Engineer: What stands out at this site is a tryptophan in an exposed loop, with acidic residues and a greasy patch nearby. The target is an ASCH domain-containing protein from Lactobacillales, and the sequence may be only one domain of it. The binder is an 86-residue minibinder.
Target sequence: MEENLQLFWHQFKVARPEYKSVTVGSAWSFGDSKEMADQLAKLVLSGEKTATASAKVEYEVNNEPLPEVEANRVDIVLDGSNQPVAIIRNTHVYLIPFNEVTASHAYKEGEGDKSLDYWRKEHREFWMRSFKEQAIFGVDIDTMDVVCEEFEVLWAK
Starting binder sequence: FRARSREAQLRALARGFLRLYFAAPEEERERVVQAFIAVLERRFGLDAEAIAAEIYDIELDDSEADDAQLRELLRRLERHLESARQ

Modelled complex:
């Protein structure tokens, strides 16, 4: 764990001693650019963003486990400069086909005008780009499984 | 728009790059390299000329094991990823 993450983690444990037994799962940022990571992290810090989504196929092709709800495991949200900004914990995780993602989920992602239409357009474009960059072919985005995560912020500096 | 850790993202992108590179006709391989460099620059802020030098220095070869070339590519890129954080 990098020195800046170790310091942030220590500050969290000092500020919130009721979480002393909680372990860190991973540290990650939103989106696929510095600008997206900064913008979406701000939405988390403002409370407007309480959910996120990823493509199940990416976990499969990379042999990685899906996100879970684990009471004693948290993640660190990073900004576009790879600096830790929040400790979050999943409260709900579920799979749903892209074309069945709900307006409620899109609202919880807090992005743009928070509409389902905005969510569908932006995520289709994002995954088209991401899959091309990872050489993931043959996936029908409209019917693929989306991993939807809802989370709470436990602490932010 | 959840992403994985930077290291996991880099591994996924590098694996995808090698697949595209070896699947491409030789006359298209330069374009595949440049597209990969652009992705690394956009996602991680890496210096395009330095990354290009690393990739060309590996001398990628269809006859080599994909795992060995992936490991070498990641070793070089991770060094630059750490420098860009500074």
């Amino acid at each position: 764990m990098e020195e800046n993450l170790q310091l942030f983690w220590h500050q969290f444990k000092v500020a919130r001693p009721e979480y002393k037994s909680v372990t860190v799962g991973s540290a990650w940022s939103f989106g696929d650019s510095k600008e997206m990571a900064d913008q979406l992290a701000k939405l988390v810090l403002s409370g407007e963003k309480t959910a996120t989504a990823s493509a199940k196929v990416e976990y499969e092709v990379n042999n990685e486990p899906l996100p879970e709800v684990e009471a004693n495991r948290v993640d660190i949200v990073l900004d576009g400069s790879n600096q830790p900004v929040a400790i979050i914990r999943n409260t709900h995780v579920y799979l749903i086909p892209f074309n069945e993602v709900t307006a409620s989920h899109a609202y919880k992602e807090g992005e743009g005008d928070k509409s389902l239409d905005y969510w569908r357009k932006e995520h289709r474009e994002f995954w088209m780009r991401s899959f091309k960059e990872q050489a993931i072919f043959g996936v029908d985005i409209d019917t693929m499984d989306v991993v939807c995560e809802e989370f709470e912020v436990l602490w932010a500096k | 728009f959840r992403a994985r850790s930077r290291e996991a993202q880099l591994r996924a992108l590098a694996r995808g790059f090698l697949r595209l590179y070896f699947a491409a006709p030789e006359e298209e391989r330069e374009r595949v390299v440049q597209a990969f460099i652009a992705v690394l620059e956009r996602r991680f802020g890496l210096d395009a000329e330095a990354i290009a030098a690393e990739i060309y220095d590996i001398e990628l070869d269809d006859s080599e094991a994909d795992d060995a070339q992936l490991r070498e590519l990641l070793r070089r890129l991770e060094r630059h990823l750490e420098s860009a954080r500074q």
That tryptophan is target W28. How far can we trust what follows?

Analyst: The structures are modelled, and the binding changes are a computational model's predictions, not observations. The starting binder is the first working design.

Engineer: Take A3Y with R15E. A3, in the N-terminal loop, shares a backbone-backbone hydrogen bond with target S29. R15, on helix 1, hydrogen-bonds target N62. Would you expect this pair to help the binder engage the target?

Analyst: No, it is predicted to hinder engagement badly. Y3 keeps the S29 bond, but E15 has little contact with N62, and binder R4 loses its salt bridge with target E58. Tyrosine adds bulk and glutamate reverses a charge; either might be to blame, and this variant can't separate them. The starting binder remains the working design.

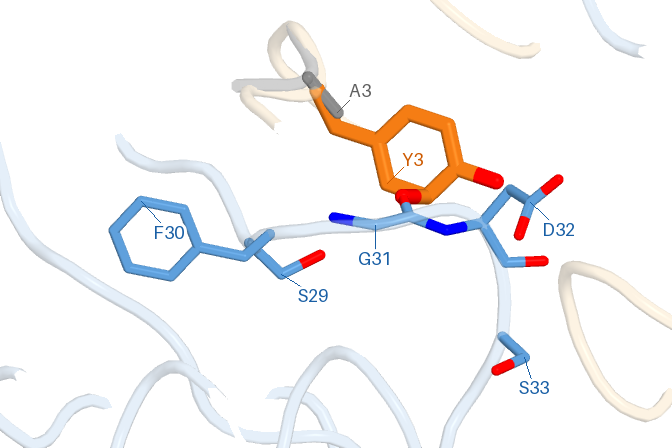
Close-up of A3Y with target S29, F30, G31, D32 and S33; the old side chain is gray, the new one orange and the target's residues blue. In every panel, a dashed line is a polar contact in that particular model; the text goes by what most predictions agree on, which may be fewer bonds.

Engineer: Next, R6F and R42N. R6, at the start of helix 1, rests against target N82. R42, on helix 2, forms salt bridges with target D32 and E133 and hydrogen-bonds the D32 backbone, though target R129 is uncomfortably close. Is this variant a stronger or weaker binder than the working design?

Analyst: Weaker, by prediction. F6 still lies against N82, but N42 has no lasting contact with the target. Binder R43 picks up a hydrogen bond to the D32 backbone, while R4 loses E58. Asparagine has no charge to pair with the two acids, which probably hurts, though R6F came along too. The working design stays put.

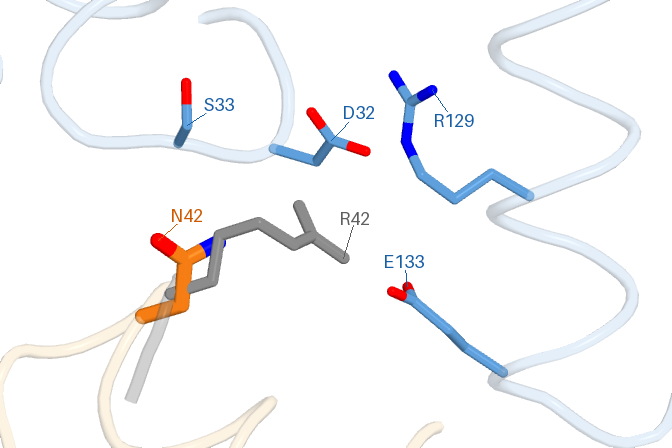
Close-up of R42N with target D32, S33, R129 and E133.

Engineer: Characterise the effect of S5N plus R85K. S5, in the N-terminal loop, only grazes target A27 and W28. R85, on helix 4, has a salt bridge with target E2.

Analyst: Neutral: predicted binding is essentially unaltered. N5 grazes the same two residues, and K85 loses its steady hold on E2 despite keeping the positive charge. That suggests the E2 salt bridge contributes little. Neither mutation is carried forward.

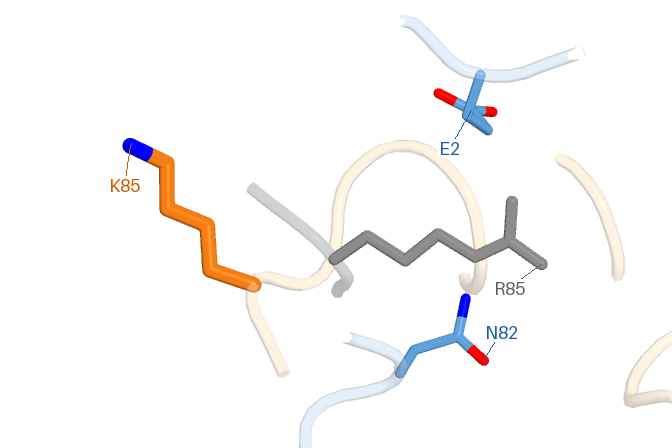
Close-up of R85K with target E2 and N82.

Engineer: Now four mutations: A3Y, Q9S, V39K and R42F. A3 has its backbone bond to target S29, and Q9, on helix 1, just reaches S29. On helix 2, V39 sits against target E133, and R42 holds D32 and E133. After these, does the binder bind more or less avidly?

Analyst: Far less avidly, the model predicts. It can't place this variant reliably on the target, so there are no new contacts to interpret. Losing R42's charge beside two acids is a plausible contributor, but four mutations arrived together and none can be singled out. The working design is unchanged.

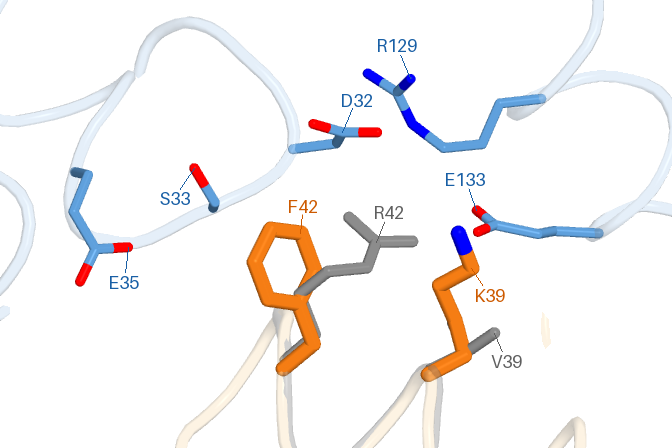
Close-up of R42F and V39K, laid onto the earlier design's pose, with target D32, S33, E35, R129 and E133.

Engineer: R2I is a single mutation. R2, in the N-terminal loop, lies against target W28, T52 and S54, with salt bridges to D75 and E149. Its backbone also bonds with T52 and A53. If this were the only difference, would binding remain the same?

Analyst: No, it would be expected to decrease. I2 still covers W28, T52 and S54 and keeps the A53 backbone bond, but loses the one to T52 and both salt bridges. Next door, F1 swaps its backbone bond with target G31 for one to E111. The likely reason is that isoleucine can fill space but can't answer two acids. R2 stays in the working design.

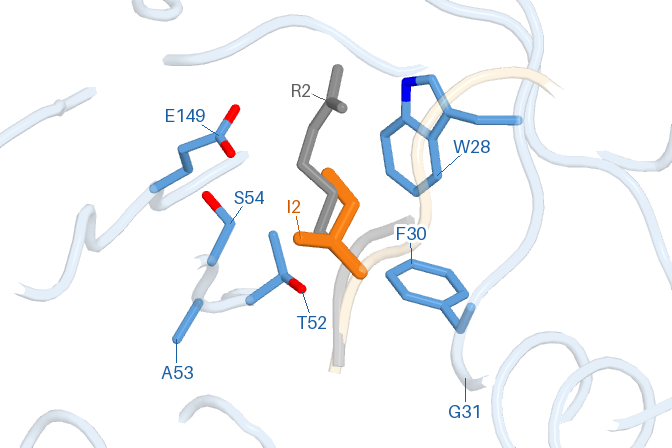
Close-up of R2I with target W28, F30, G31, T52, A53, S54 and E149.

Engineer: Consider F1N, S5M, L13T and R43Y. F1, at the loop's tip, nestles among target M36, L40, E111, E122, H123 and F126, with backbone bonds to G31, T52 and E109. S5 skims A27 and W28; L13, on helix 1, touches E133; R43, on helix 2, lies on D32 and salt-bridges E133. Would this strengthen the grip?

Analyst: No, it is predicted to weaken the grip severely. Again the model finds no dependable placement, so the new contacts can't be read. Asparagine is a polar stand-in for phenylalanine in a partly greasy pocket, and tyrosine gives up R43's charge. Either could matter; the variant doesn't say which. None of the four is kept.

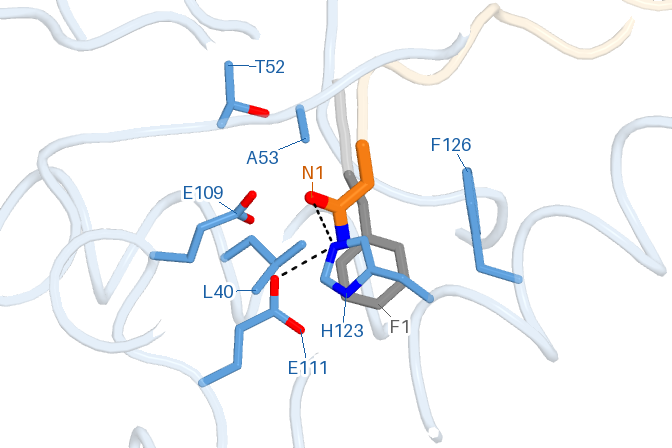
Close-up of F1N with target L40, T52, A53, E109, E111, H123 and F126.

Engineer: A12V is a small change on helix 1, where A12 sits against target Q134. Would you expect it to help engagement?

Analyst: No, it should hinder engagement, according to the prediction. V12 touches N62 as well as Q134, and R4 gains a hydrogen bond to the E58 backbone, so the contacts alone don't explain the loss. Perhaps valine's extra bulk fits poorly here. A12 is retained.

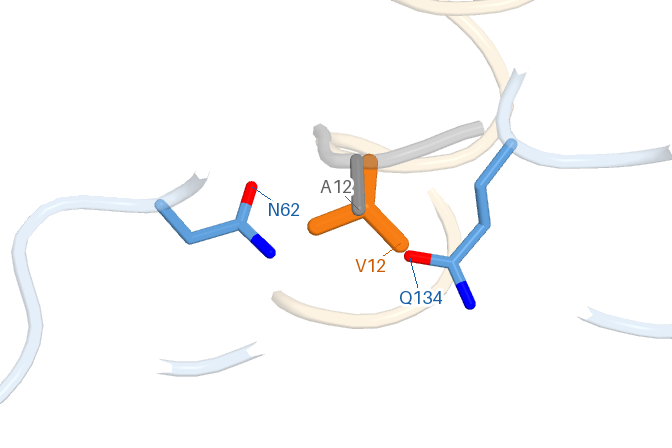
Close-up of A12V with target N62 and Q134.

Engineer: What about R6P alone? R6 rests against target N82 at the start of helix 1. Is this variant stronger or weaker than the working design?

Analyst: Stronger, by prediction. P6 leaves N82 and settles against target L78 instead. A nonpolar side chain beside a leucine is a reasonable match, though that is an inference. R6P joins the working design.

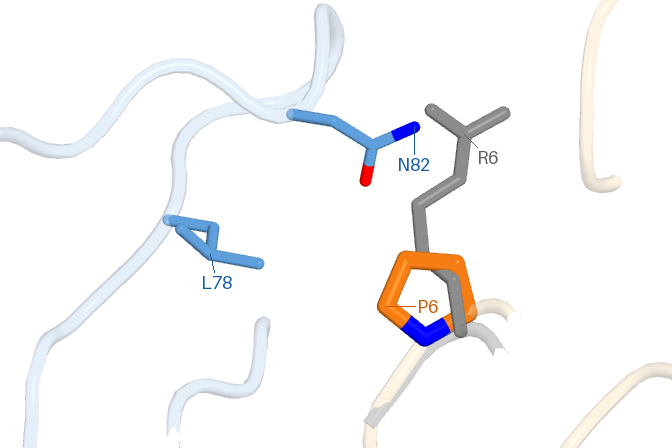
Close-up of R6P with target L78 and N82.

Engineer: On that background, characterise R15Q with L20I. R15 hydrogen-bonds target N62, and L20, further along helix 1, lies against target A135 and F137.

Analyst: Unfavourable: predicted binding suffers. Q15 hardly meets N62, and I20 keeps A135 but loses F137. The reduced nonpolar contact may contribute, but the two mutations aren't separated. The working design keeps R15 and L20.

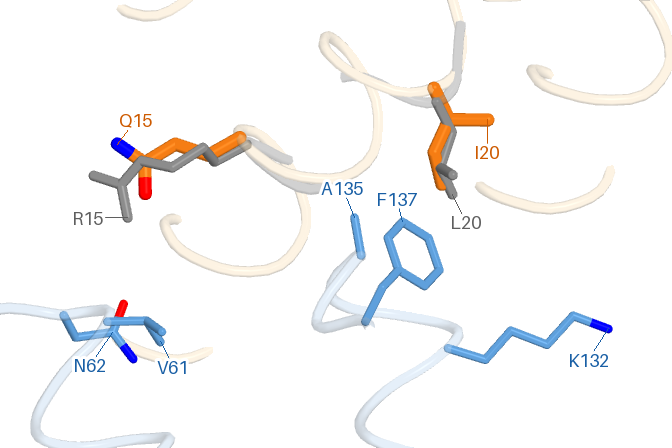
Close-up of L20I and R15Q with target V61, N62, K132, A135 and F137.

Engineer: R85M, then. In the working design R85 has its salt bridge with target E2 and also rests on N82. After this mutation, does the binder bind more or less avidly?

Analyst: Apparently neither; predicted binding looks about the same. M85 loses E2 but keeps N82. As with R85K, giving up the E2 salt bridge seems to cost little. The working design still has R85.

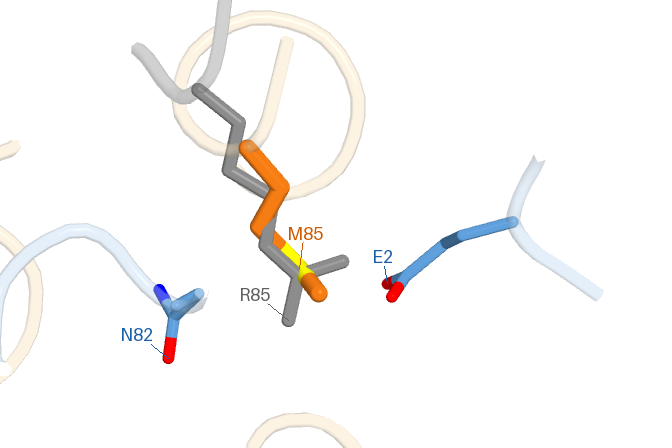
Close-up of R85M with target E2 and N82.

Engineer: If L20R were the only difference, would binding remain the same? L20 covers target A135 and F137.

Analyst: No, it would decrease sharply, the model predicts. R20 hydrogen-bonds the backbones of target K132 and E133, but contact with A135 and F137 is gone. A charged side chain is probably a poor replacement for nonpolar contact there, and the new hydrogen bonds don't make up for it. L20 stays.

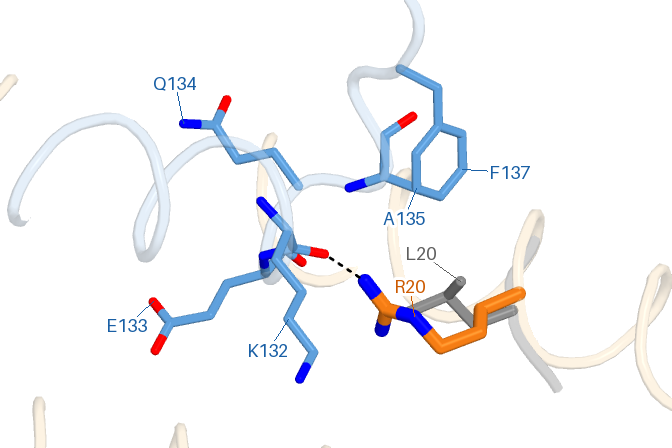
Close-up of L20R with target K132, E133, Q134, A135 and F137.

Engineer: Try F1M with A3G. F1 still fills its pocket around target M36, H123 and F126, and A3 still has its backbone bond to S29. Would this strengthen the grip?

Analyst: No, predicted binding stays roughly where it was. M1 keeps M36, E122, H123 and F126, gives up L40 and E111, and gains a backbone bond to H123. G3 keeps S29. Methionine is nonpolar too, which may be why it can stand in for phenylalanine. The pair isn't adopted.

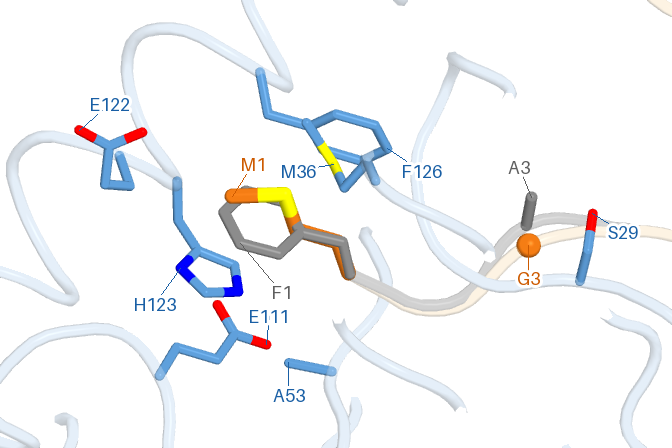
Close-up of F1M and A3G with target S29, M36, A53, E111, E122, H123 and F126.

Engineer: Now the same pair plus A35E and R85M. F1, A3 and R85 have the contacts already described; A35, on helix 2, has no steady target contact. Would you expect this to help engagement?

Analyst: Yes, it is predicted to help. M1 holds much the same pocket, G3 only skims S29, and M85 moves onto target M1. E35 still has no steady contact, P6 loses L78, and R42 loses its D32 salt bridge. The contacts don't explain the gain. F1M with A3G, and R85M alone, each came out level, so A35E or the combination may matter. All four mutations join R6P in the working design.

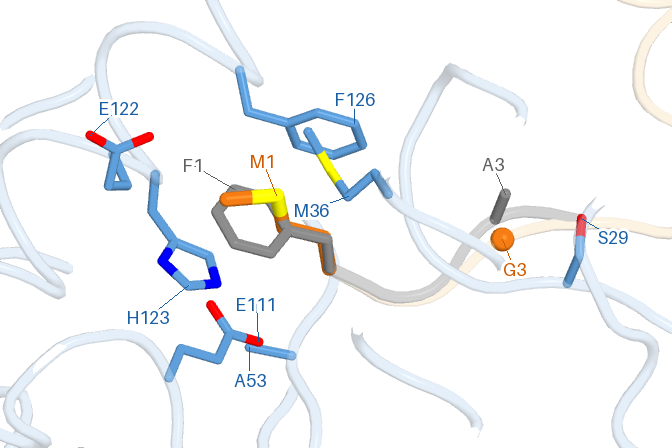
Close-up of F1M and A3G with target S29, M36, A53, E111, E122, H123 and F126.

Engineer: Next come M1Q, A12V, L20M and M85Q. Binder M1 sits among target M36, E122, H123 and F126; A12 touches Q134; L20 covers A135 and F137; M85 meets target M1. Is this variant stronger or weaker?

Analyst: Weaker, by prediction. Q1 loses M36 and E122, V12 adds N62, M20 loses F137, and Q85 stays on target M1. A12V was also unfavourable alone, so it may contribute, but the other three can't be judged individually. The working design is unchanged.

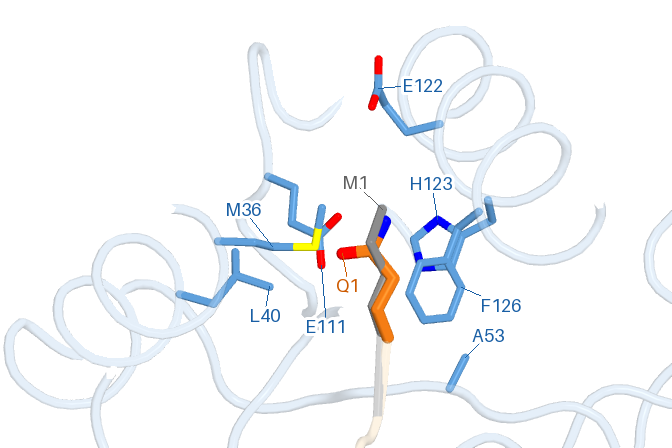
Close-up of M1Q with target M36, L40, A53, E111, E122, H123 and F126.

Engineer: Characterise L13V with R19I, both on helix 1. L13 rests against target E133, and R19 hydrogen-bonds the backbone of target A135.

Analyst: Favourable: binding is predicted to improve. V13 mostly loses E133, while I19 lies directly against A135. Elsewhere, binder M1 reaches G31, P6 regains L78 and R42 regains its D32 salt bridge. Nonpolar contact between I19 and A135 may help, but the two mutations weren't separated. Both are adopted.

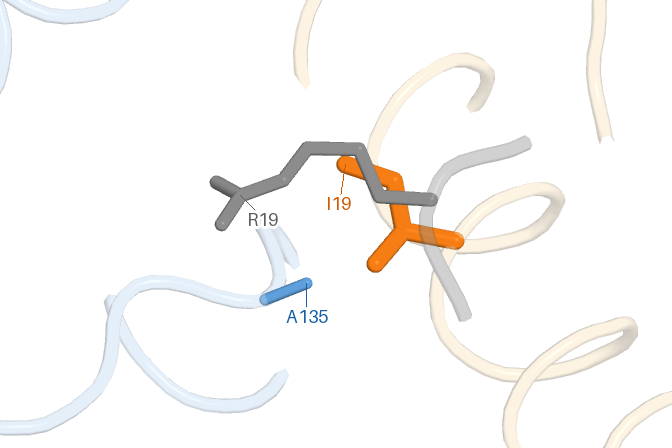
Close-up of R19I with target A135.

Engineer: So which design is the overall best?

Analyst: This last one. It carries F1M, A3G, R6P, L13V, R19I, A35E and R85M, and is predicted to bind far better than the starting binder.
Final binder sequence: MRGRSPEAQLRAVARGFLILYFAAPEEERERVVQEFIAVLERRFGLDAEAIAAEIYDIELDDSEADDAQLRELLRRLERHLESAMQ

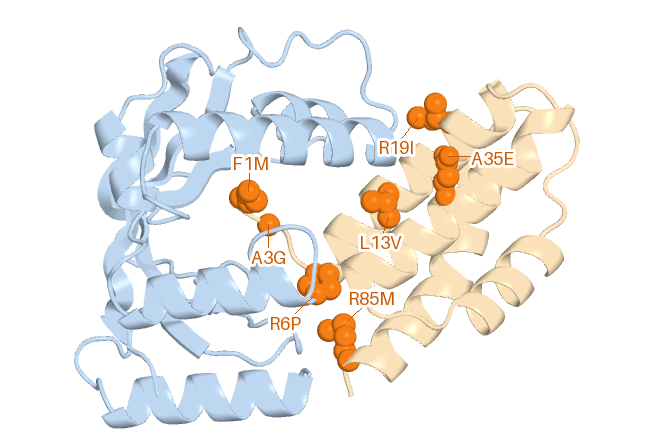
The whole final complex, target pale blue and binder pale orange, with the side chains that differ from the start as orange spheres.

Engineer: What does this target want from a binder?

Analyst: The predictions favor arginine at position 2, over W28 and within reach of D75 and E149; isoleucine there loses the charge pairing. They also favor leucine at 20, against A135 and F137. Arginine there is the clearest thing to avoid, and isoleucine and methionine both lost F137, though in mixed variants.

Proline suits position 6, near L78, and alanine suits 12, where valine did worse. Position 1 appears to want a nonpolar side chain: phenylalanine and methionine both serve, while asparagine and glutamine appeared only in weaker, mixed variants. Arginine at 42 pairs with D32 and E133, and both variants that removed it fared worse, again with other changes present.

More tentatively, keep position 3 small and put isoleucine at 19. Position 85 is forgiving: lysine and methionine both came out level. Whether any of these designs really binds remains unknown.